# Side-chain replacements in a minibinder against HupF

Target, the hydrogenase assembly protein HupF from a Candidatus Aenigmatarchaeota archaeon: MCLSKPQKVLEVKGKRVLIEFEGAKKLVRSPFPVKKNDYVLCQNNVVVQKISKKTAMEMIREWKEMNQWIQKQK

Starting minibinder, 94 residues: SEDERAARYFLRKMERLADHYAKSPPPGDFSDEAIREIISFFRKLFRALRKVSRDFAEEFFRDVLRFSRNYPKLRRRVIRLIRRYGFAEVIEDQ

This is the structural model for those sequences.
């Protein structure tokens, strides 16, 4: 959803998954299998959903547009 | 205008998100850290919307209140935010 930032899976380390959004990385838990280069949504440091690359790119674009518009209104 | 069009676009997205969370809330409470991030985001978007129109800002707060319907900790913080900015009529409406 719009509040969640799409995260790209960089590495799978057992039950832990290294994910990234705009250069910020963190290690989270995944209750189901994911692979390198998957896109995911997280809540409370847990992967909750896999999403397509297309959906992820659309969400990234919307986040950028919204933030740019917010800055313009300052 | 361009700003009115942008504001309506973001309001529509917020409306859909609020409907989803009110109807089919994901399980589990938000952490204190997540709540702080969510409130910060709501405040920033509210302030941007208010610069375009008070009516847009009011509509946003109605959606945000509905979004928080099933999350008591978040809802208390949302109510505080709404009252702080002088939009208490949103809370008094059911």
């Amino acid at each position: 959803m719009c509040l969640s930032k799409p995260q790209k899976v960089l590495e799978v380390k057992g039950k832990r998954v290294l994910i990234e959004f705009e250069g910020a990385k963190k290690l989270v838990r995944s209750p189901f299998p994911v692979k390198k280069n998957d896109y995911v949504l997280c809540q409370n440091n847990v992967v909750v959903q896999k999403i397509s690359k297309k959906t992820a790119m659309e969400m990234i674009r919307e986040w950028k547009e919204m933030n740019q518009w917010i800055q313009k209104q300052k | 205008s361009e700003d009115e069009r942008a504001a309506r676009y973001f309001l529509r997205k917020m409306e859909r998100l609020a409907d989803h969370y009110a109807k089919s809330p994901p399980p589990g409470d938000f952490s204190d850290e997540a709540i702080r991030e969510i409130i910060s985001f709501f405040r920033k978007l509210f302030r941007a919307l208010r610069k375009v129109s008070r009516d847009f800002a009011e509509e946003f707060f109605r959606d945000v209140l509905r979004f928080s319907r099933n999350y008591p900790k978040l809802r208390r913080r949302v109510i505080r935010l709404i009252r702080r900015y002088g939009f208490a009529e949103v809370i008094e409406d059911q």

The site spans the target's N-terminal loop around L3, a strand and loop around Q43 and N44, and a helix bearing acidic E62 and E65 alongside hydrophobic W63, M66, W69 and I70. Initially, the binder's first two helices hold that helix, while binder L17, F41, F42 and F67 meet target L3.

All structures and effects described here are a model's predictions, unverified by experiment. Each mutant is made from, and compared with, the reference: the best design so far.

## A to E at position 6, Y to F at 21

Q: What's the verdict on these replacements?

A: Unfavourable, with weaker predicted binding. In helix 1, E6 keeps alanine's contact with target W69, adding a hydrogen bond to it and a salt bridge to target K72. However, binder D3 loses its hydrogen bonds to target W69 and Q73, which may outweigh the gains. Position 21 makes no steady contact either way.

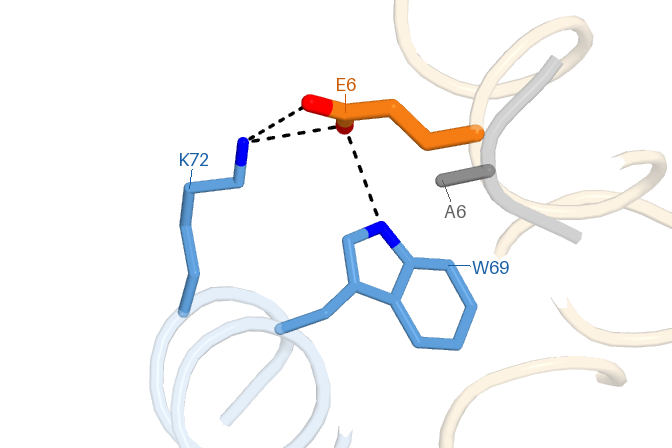
A to E at position 6 beside target W69 and K72, with the old side chain gray, the new orange and the target's residues blue. Only one of the repeated predictions is pictured each time, with dashes for its possible hydrogen bonds; the text goes by what most predictions agree on, which may be fewer bonds.

## F to Q at position 10, P to L at 26, A to E at 34

Q: What is the predicted binding consequence?

A: Improvement. The binder shifts, and loop residue L26 rests against target Q43 and V48, where proline only grazed Q43. In helix 2, previously idle position 34 gains a salt bridge to target K26 and a hydrogen bond to the target's N44 backbone. These longer side chains may compensate for position 10 leaving target M66. This mutant becomes the reference.

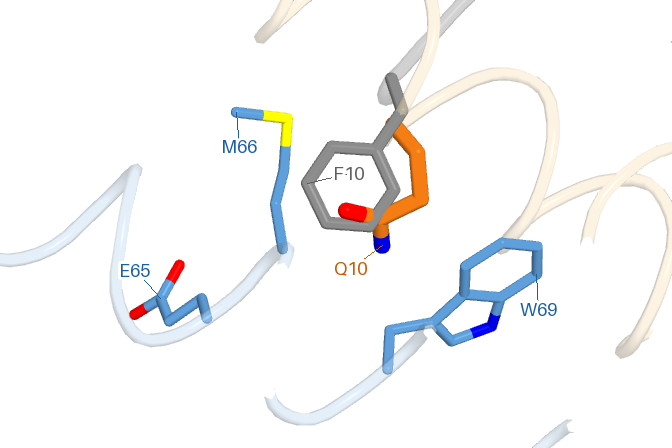
F to Q at position 10, with target E65, M66 and W69.

## Q to S at position 10, Y to S at 21, A to F at 48

Q: What would you expect this to do to binding?

A: Probably weaken it greatly, as no reliable complex emerges. In the reference, binder Y21 hydrogen-bonds to the target backbone at L3 and C42, and binder Q10 and A48 touch target W69. Serines may fall short, while phenylalanine may crowd the target helix.

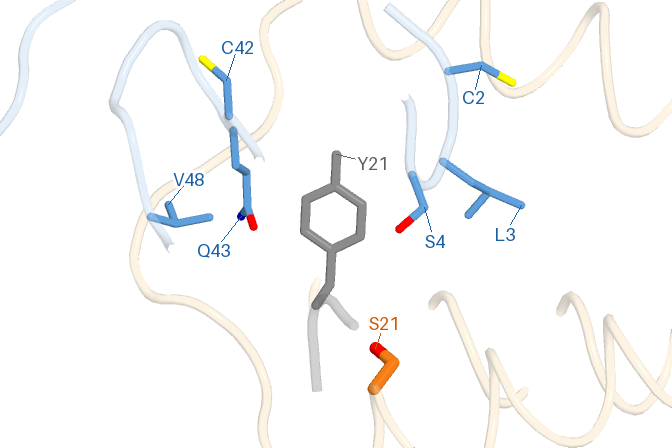
Y to S at position 21, overlaid on the reference pose near target L3, S4 and C42.

## K to L at position 13, L to I at 17, F to G at 67

Q: How does this mutant fare?

A: Favourably: predicted binding improves. In helix 1, L13 gives up lysine's salt bridge to target E65 but stays against E62 and M66. Position 17 moves from target S4, M59 and W63 to M1 and C2, while G67 in helix 3 largely releases target L3. Binder Q10 and M14 gain contact with target M66, so better burial of that methionine may help. This is the new reference.

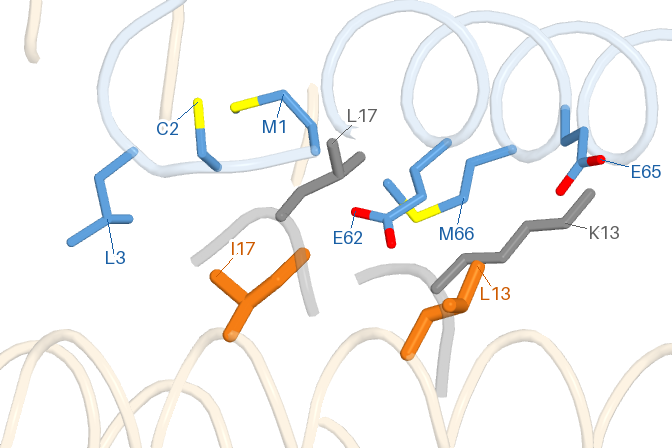
L to I at position 17 and K to L at 13, with the old binder overlaid on the new pose, near target M1, C2, E62 and M66.

## Y to F at position 21, I to N at 38

Q: Which word describes the expected change in binding?

A: None. Binder F21 keeps target L3 but loses C2. In helix 2, N38 trades isoleucine's packing against target L3 for a hydrogen bond to its backbone and contact with C2. Gains and losses may roughly cancel, and the reference stays.

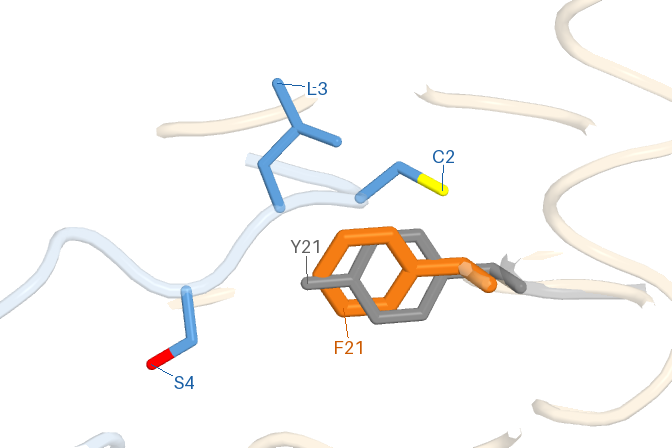
Y to F at position 21, with target C2, L3 and S4.

## D to T at position 29, Y to N at 71

Q: What should these replacements do to binding, if anything?

A: Probably weaken it, according to the model. Loop position 29 remains peripheral, but N71, in another loop, loses tyrosine's contact with target L3. Binder G28 also loses its backbone hydrogen bond to target Q43. Either loss could matter.

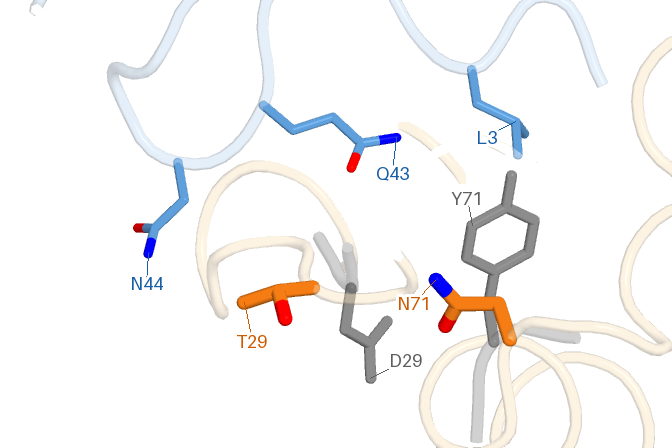
D to T at position 29 and Y to N at 71, with target L3, Q43 and N44.

## R to E at position 8, Y to F at 21, D to R at 55

Q: What's the verdict here?

A: Unfavourable, with weaker modelled binding. Neither charge reversal involves a steady target contact. Binder F21 again loses target C2, and the backbone bond to target Q43 passes from binder G28 to D29. These small changes do not clearly explain the decline.

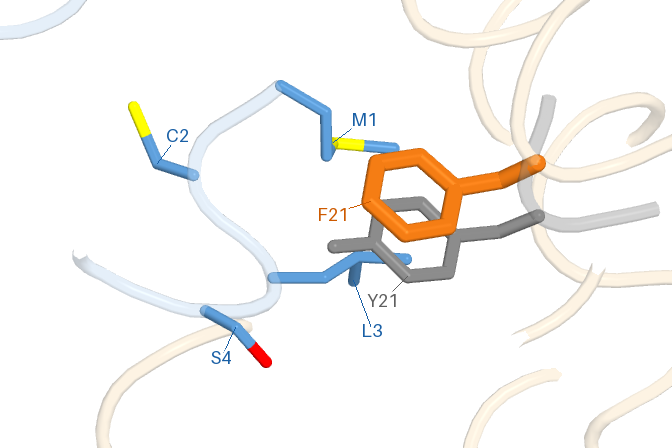
Y to F at position 21, with target M1 through S4.

## F to Y at position 30, F to L at 41, L to M at 74

Q: What is the computed effect on binding?

A: Negligible. Loop residue Y30 gains a hydrogen bond to target S4 and exchanges L3 for C2. In helix 2, L41 keeps target M66 but swaps M1 and I70 for L3 and W63, suggesting an adaptable hydrophobic patch. Position 74 stays marginal. The reference is kept.

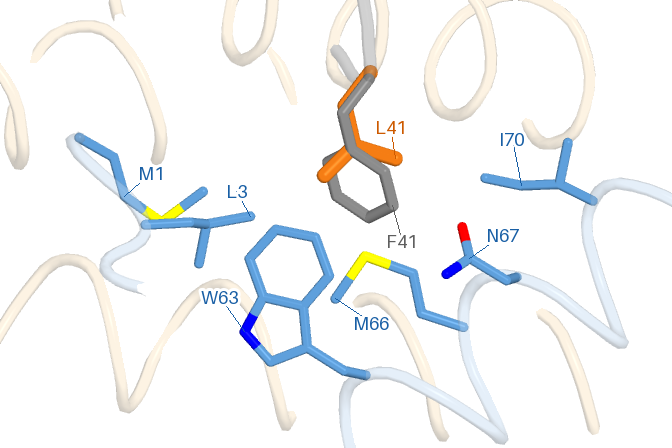
F to L at position 41, with target M1, L3, W63, M66 and I70.

## L to P at position 26, V to K at 52, Y to L at 71

Q: How would you expect binding to respond?

A: Probably by weakening sharply. Binder P26 still meets target Q43, and K52 gains a hydrogen bond to target Q73. But positions 71, 17 and 21 lose target L3, M1 and C2 respectively, suggesting a loosened hold on the N-terminal loop.

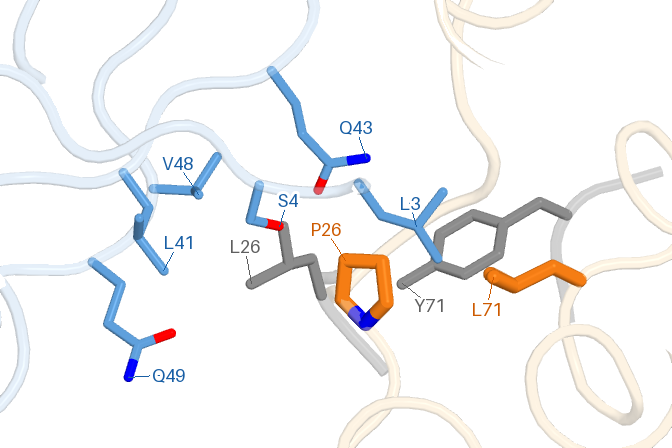
L to P at position 26 and Y to L at 71, with target L3, Q43 and V48.

## A to F at position 7, L to Q at 26, F to I at 41

Q: What's the verdict on this combination?

A: Very unfavourable, with much weaker predicted binding and no dependable pose. Phenylalanine may not fit where binder A7 meets target W69. The other replacements could disturb packing at target Q43 and at M1, M66 and I70.

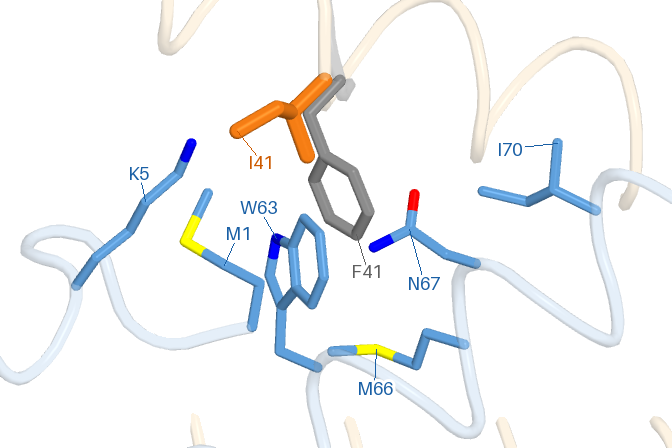
F to I at position 41, overlaid on the reference pose near target M1, M66 and I70.

## G to H at position 28, E to Q at 34, Y to W at 71

Q: What verdict sums up the predicted binding change?

A: Decline. Binder H28 adds packing against target V46 and V48, and Q34 keeps the bond to the target's N44 backbone. Yet binder W71 loses target L3 and binder Y21 loses target C2, again implicating the N-terminal loop.

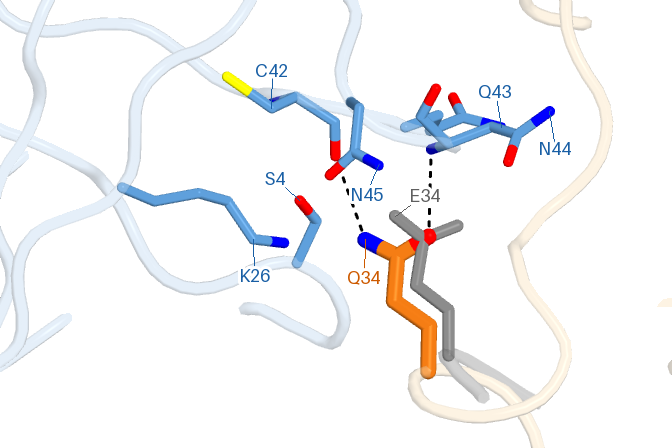
E to Q at position 34, with target K26, C42, Q43 and N44.

## A to S at position 7, K to R at 51

Q: What would you expect of binding strength?

A: Probably a large drop. Binder S7 only brushes target W69, and R51 loses lysine's hydrogen bond to the target's Q73 backbone. The pose shifts, shedding contacts with target M1 and C2. The fit along the target helix appears sensitive even to conservative changes.

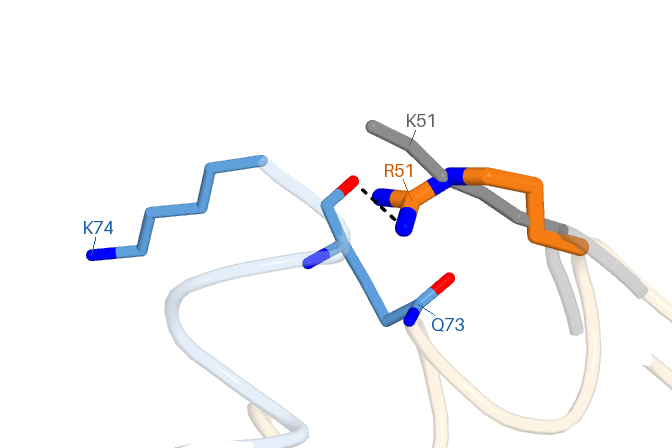
K to R at position 51, with target Q73 and K74.

## L to K at position 26, E to D at 34, L to F at 74

Q: How does the model judge these replacements?

A: Very unfavourably, with far weaker predicted binding. Position 26 leaves target Q43, and binder D34 loses the bond to the target's N44 backbone, perhaps because aspartate is shorter. Binder F74 finds no steady partner, and the pose moves.

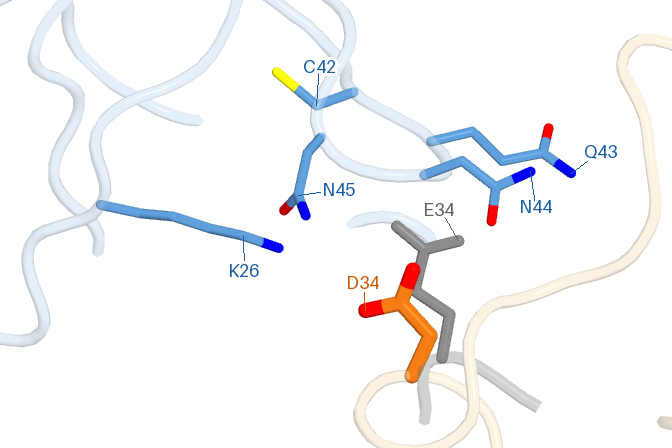
E to D at position 34, with target K26, Q43 and N44.

## P to F at position 27, A to R at 48, L to F at 74

Q: Briefly, what is the predicted binding consequence?

A: Steep decline. The model cannot place this mutant reliably. In the reference, binder P27 meets target V48 and binder A48 sits against target W69 and Q73, so added bulk may obstruct either contact.

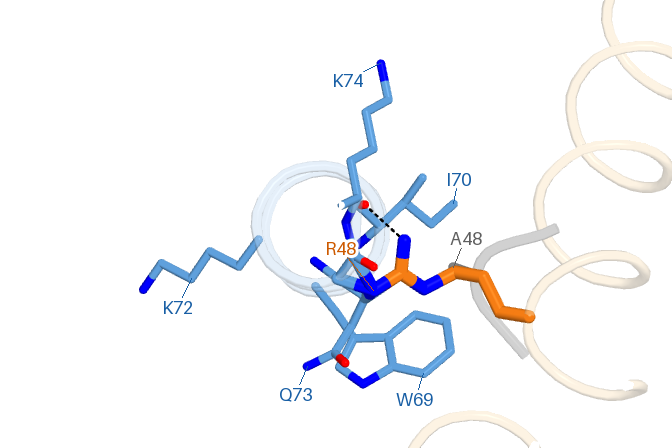
A to R at position 48, with target W69, I70 and Q73.

## A to I at position 7, L to F at 26, K to Q at 44

Q: What effect on binding would you expect, if any?

A: Probably severe weakening, with no trustworthy pose. The original residues touch target W69, Q43 and I70 respectively. Crowding at position 7 is again plausible, though not isolated.

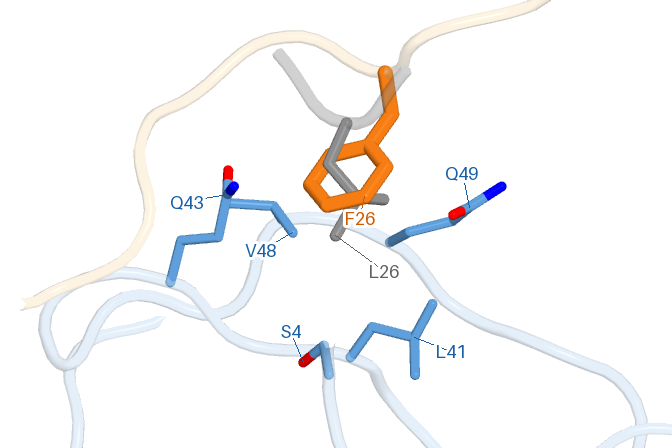
L to F at position 26, overlaid on the reference pose near target Q43 and V48.

## S to R at position 24, I to N at 38

Q: What's the verdict on this pair?

A: Favourable: predicted binding improves. Binder N38 retains packing against target L3, adds M1 and hydrogen-bonds to the L3 backbone. An amide plausibly suits this loop's available backbone groups. Loop position 24 makes no steady contact before or after, but N38 was neutral alongside F21, so the credit remains uncertain. Both replacements enter the reference.

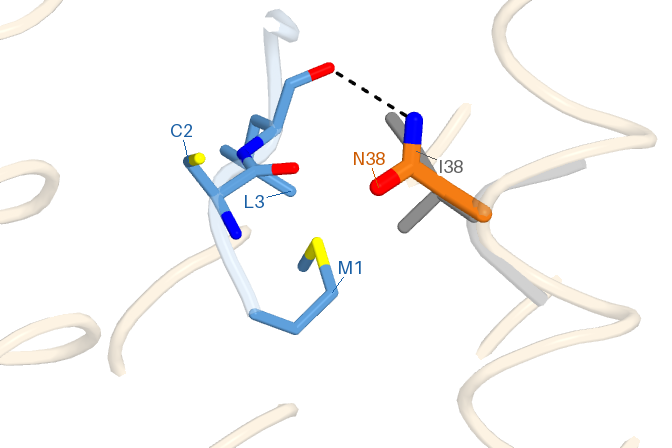
I to N at position 38, with target M1, C2 and L3.

## M to L at position 14, D to Y at 29, F to M at 41

Q: What binding change is predicted?

A: None. Binder L14 gains target M1 and L3, binder Y29 makes a backbone bond to target Q43, and position 41 moves to target L3 and W63. Lost contacts with target M66, W69 and I70 may roughly offset this. The reference stands.

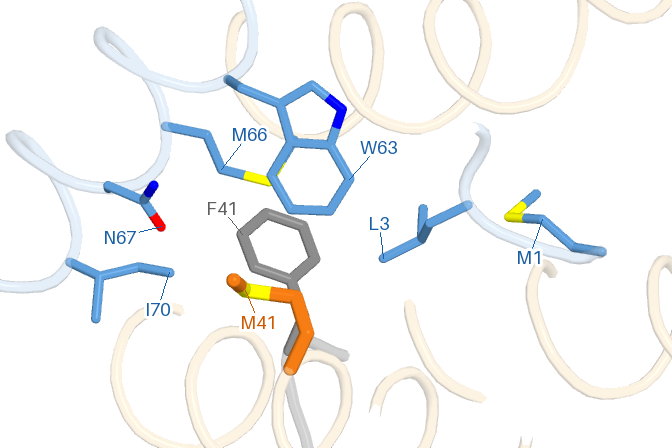
F to M at position 41, with target L3, W63, M66 and I70.

## S to K at position 31, F to V at 42, L to F at 45

Q: What would you expect these to do to binding?

A: Probably weaken it. Binder K31 adds a backbone bond to target N44, F45 adds target M66, and position 42 stays marginal. However, binder A6, Q10 and L13 lose target W69, M66 and E62 respectively, perhaps because repacking helix 2 displaces helix 1.

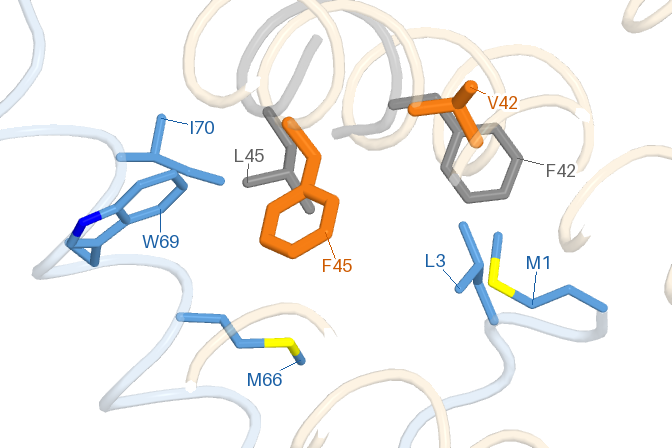
L to F at position 45 and F to V at 42, with target L3, M66, W69 and I70.

## What HupF wants from a binder

The best design carries Q10, L13, I17, R24, L26, E34, N38 and G67, and is predicted to bind far better than the start: SEDERAARYQLRLMERIADHYAKRPLPGDFSDEEIRENISFFRKLFRALRKVSRDFAEEFFRDVLRGSRNYPKLRRRVIRLIRRYGFAEVIEDQ

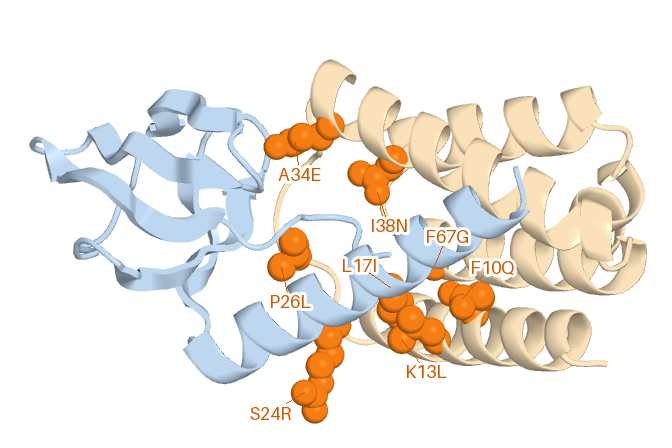
The final complex, target pale blue and binder pale orange, with side chains that differ from the start as orange spheres.

Against the target helix at M66, W69 and I70, the predictions favour small alanines at binder positions 7 and 48 and larger hydrophobic residues at 13, 41 and 45. Position 41 appears to accept leucine or methionine as well as phenylalanine. Binder Y9, R16 and K51 supply flanking polar contacts.

Around target Q43 and N44, they favour leucine at binder position 26 and glutamate's reach at 34. At the target's N-terminal loop, they favour binder Y21 and N38, which combine packing with hydrogen bonds to the backbone, and keeping binder Y71.

Because replacements came in groups, these preferences are inferences. The predictions argue against enlarging positions 7 or 48, shortening 34, or gaining contacts elsewhere at the expense of target M1, C2 and L3.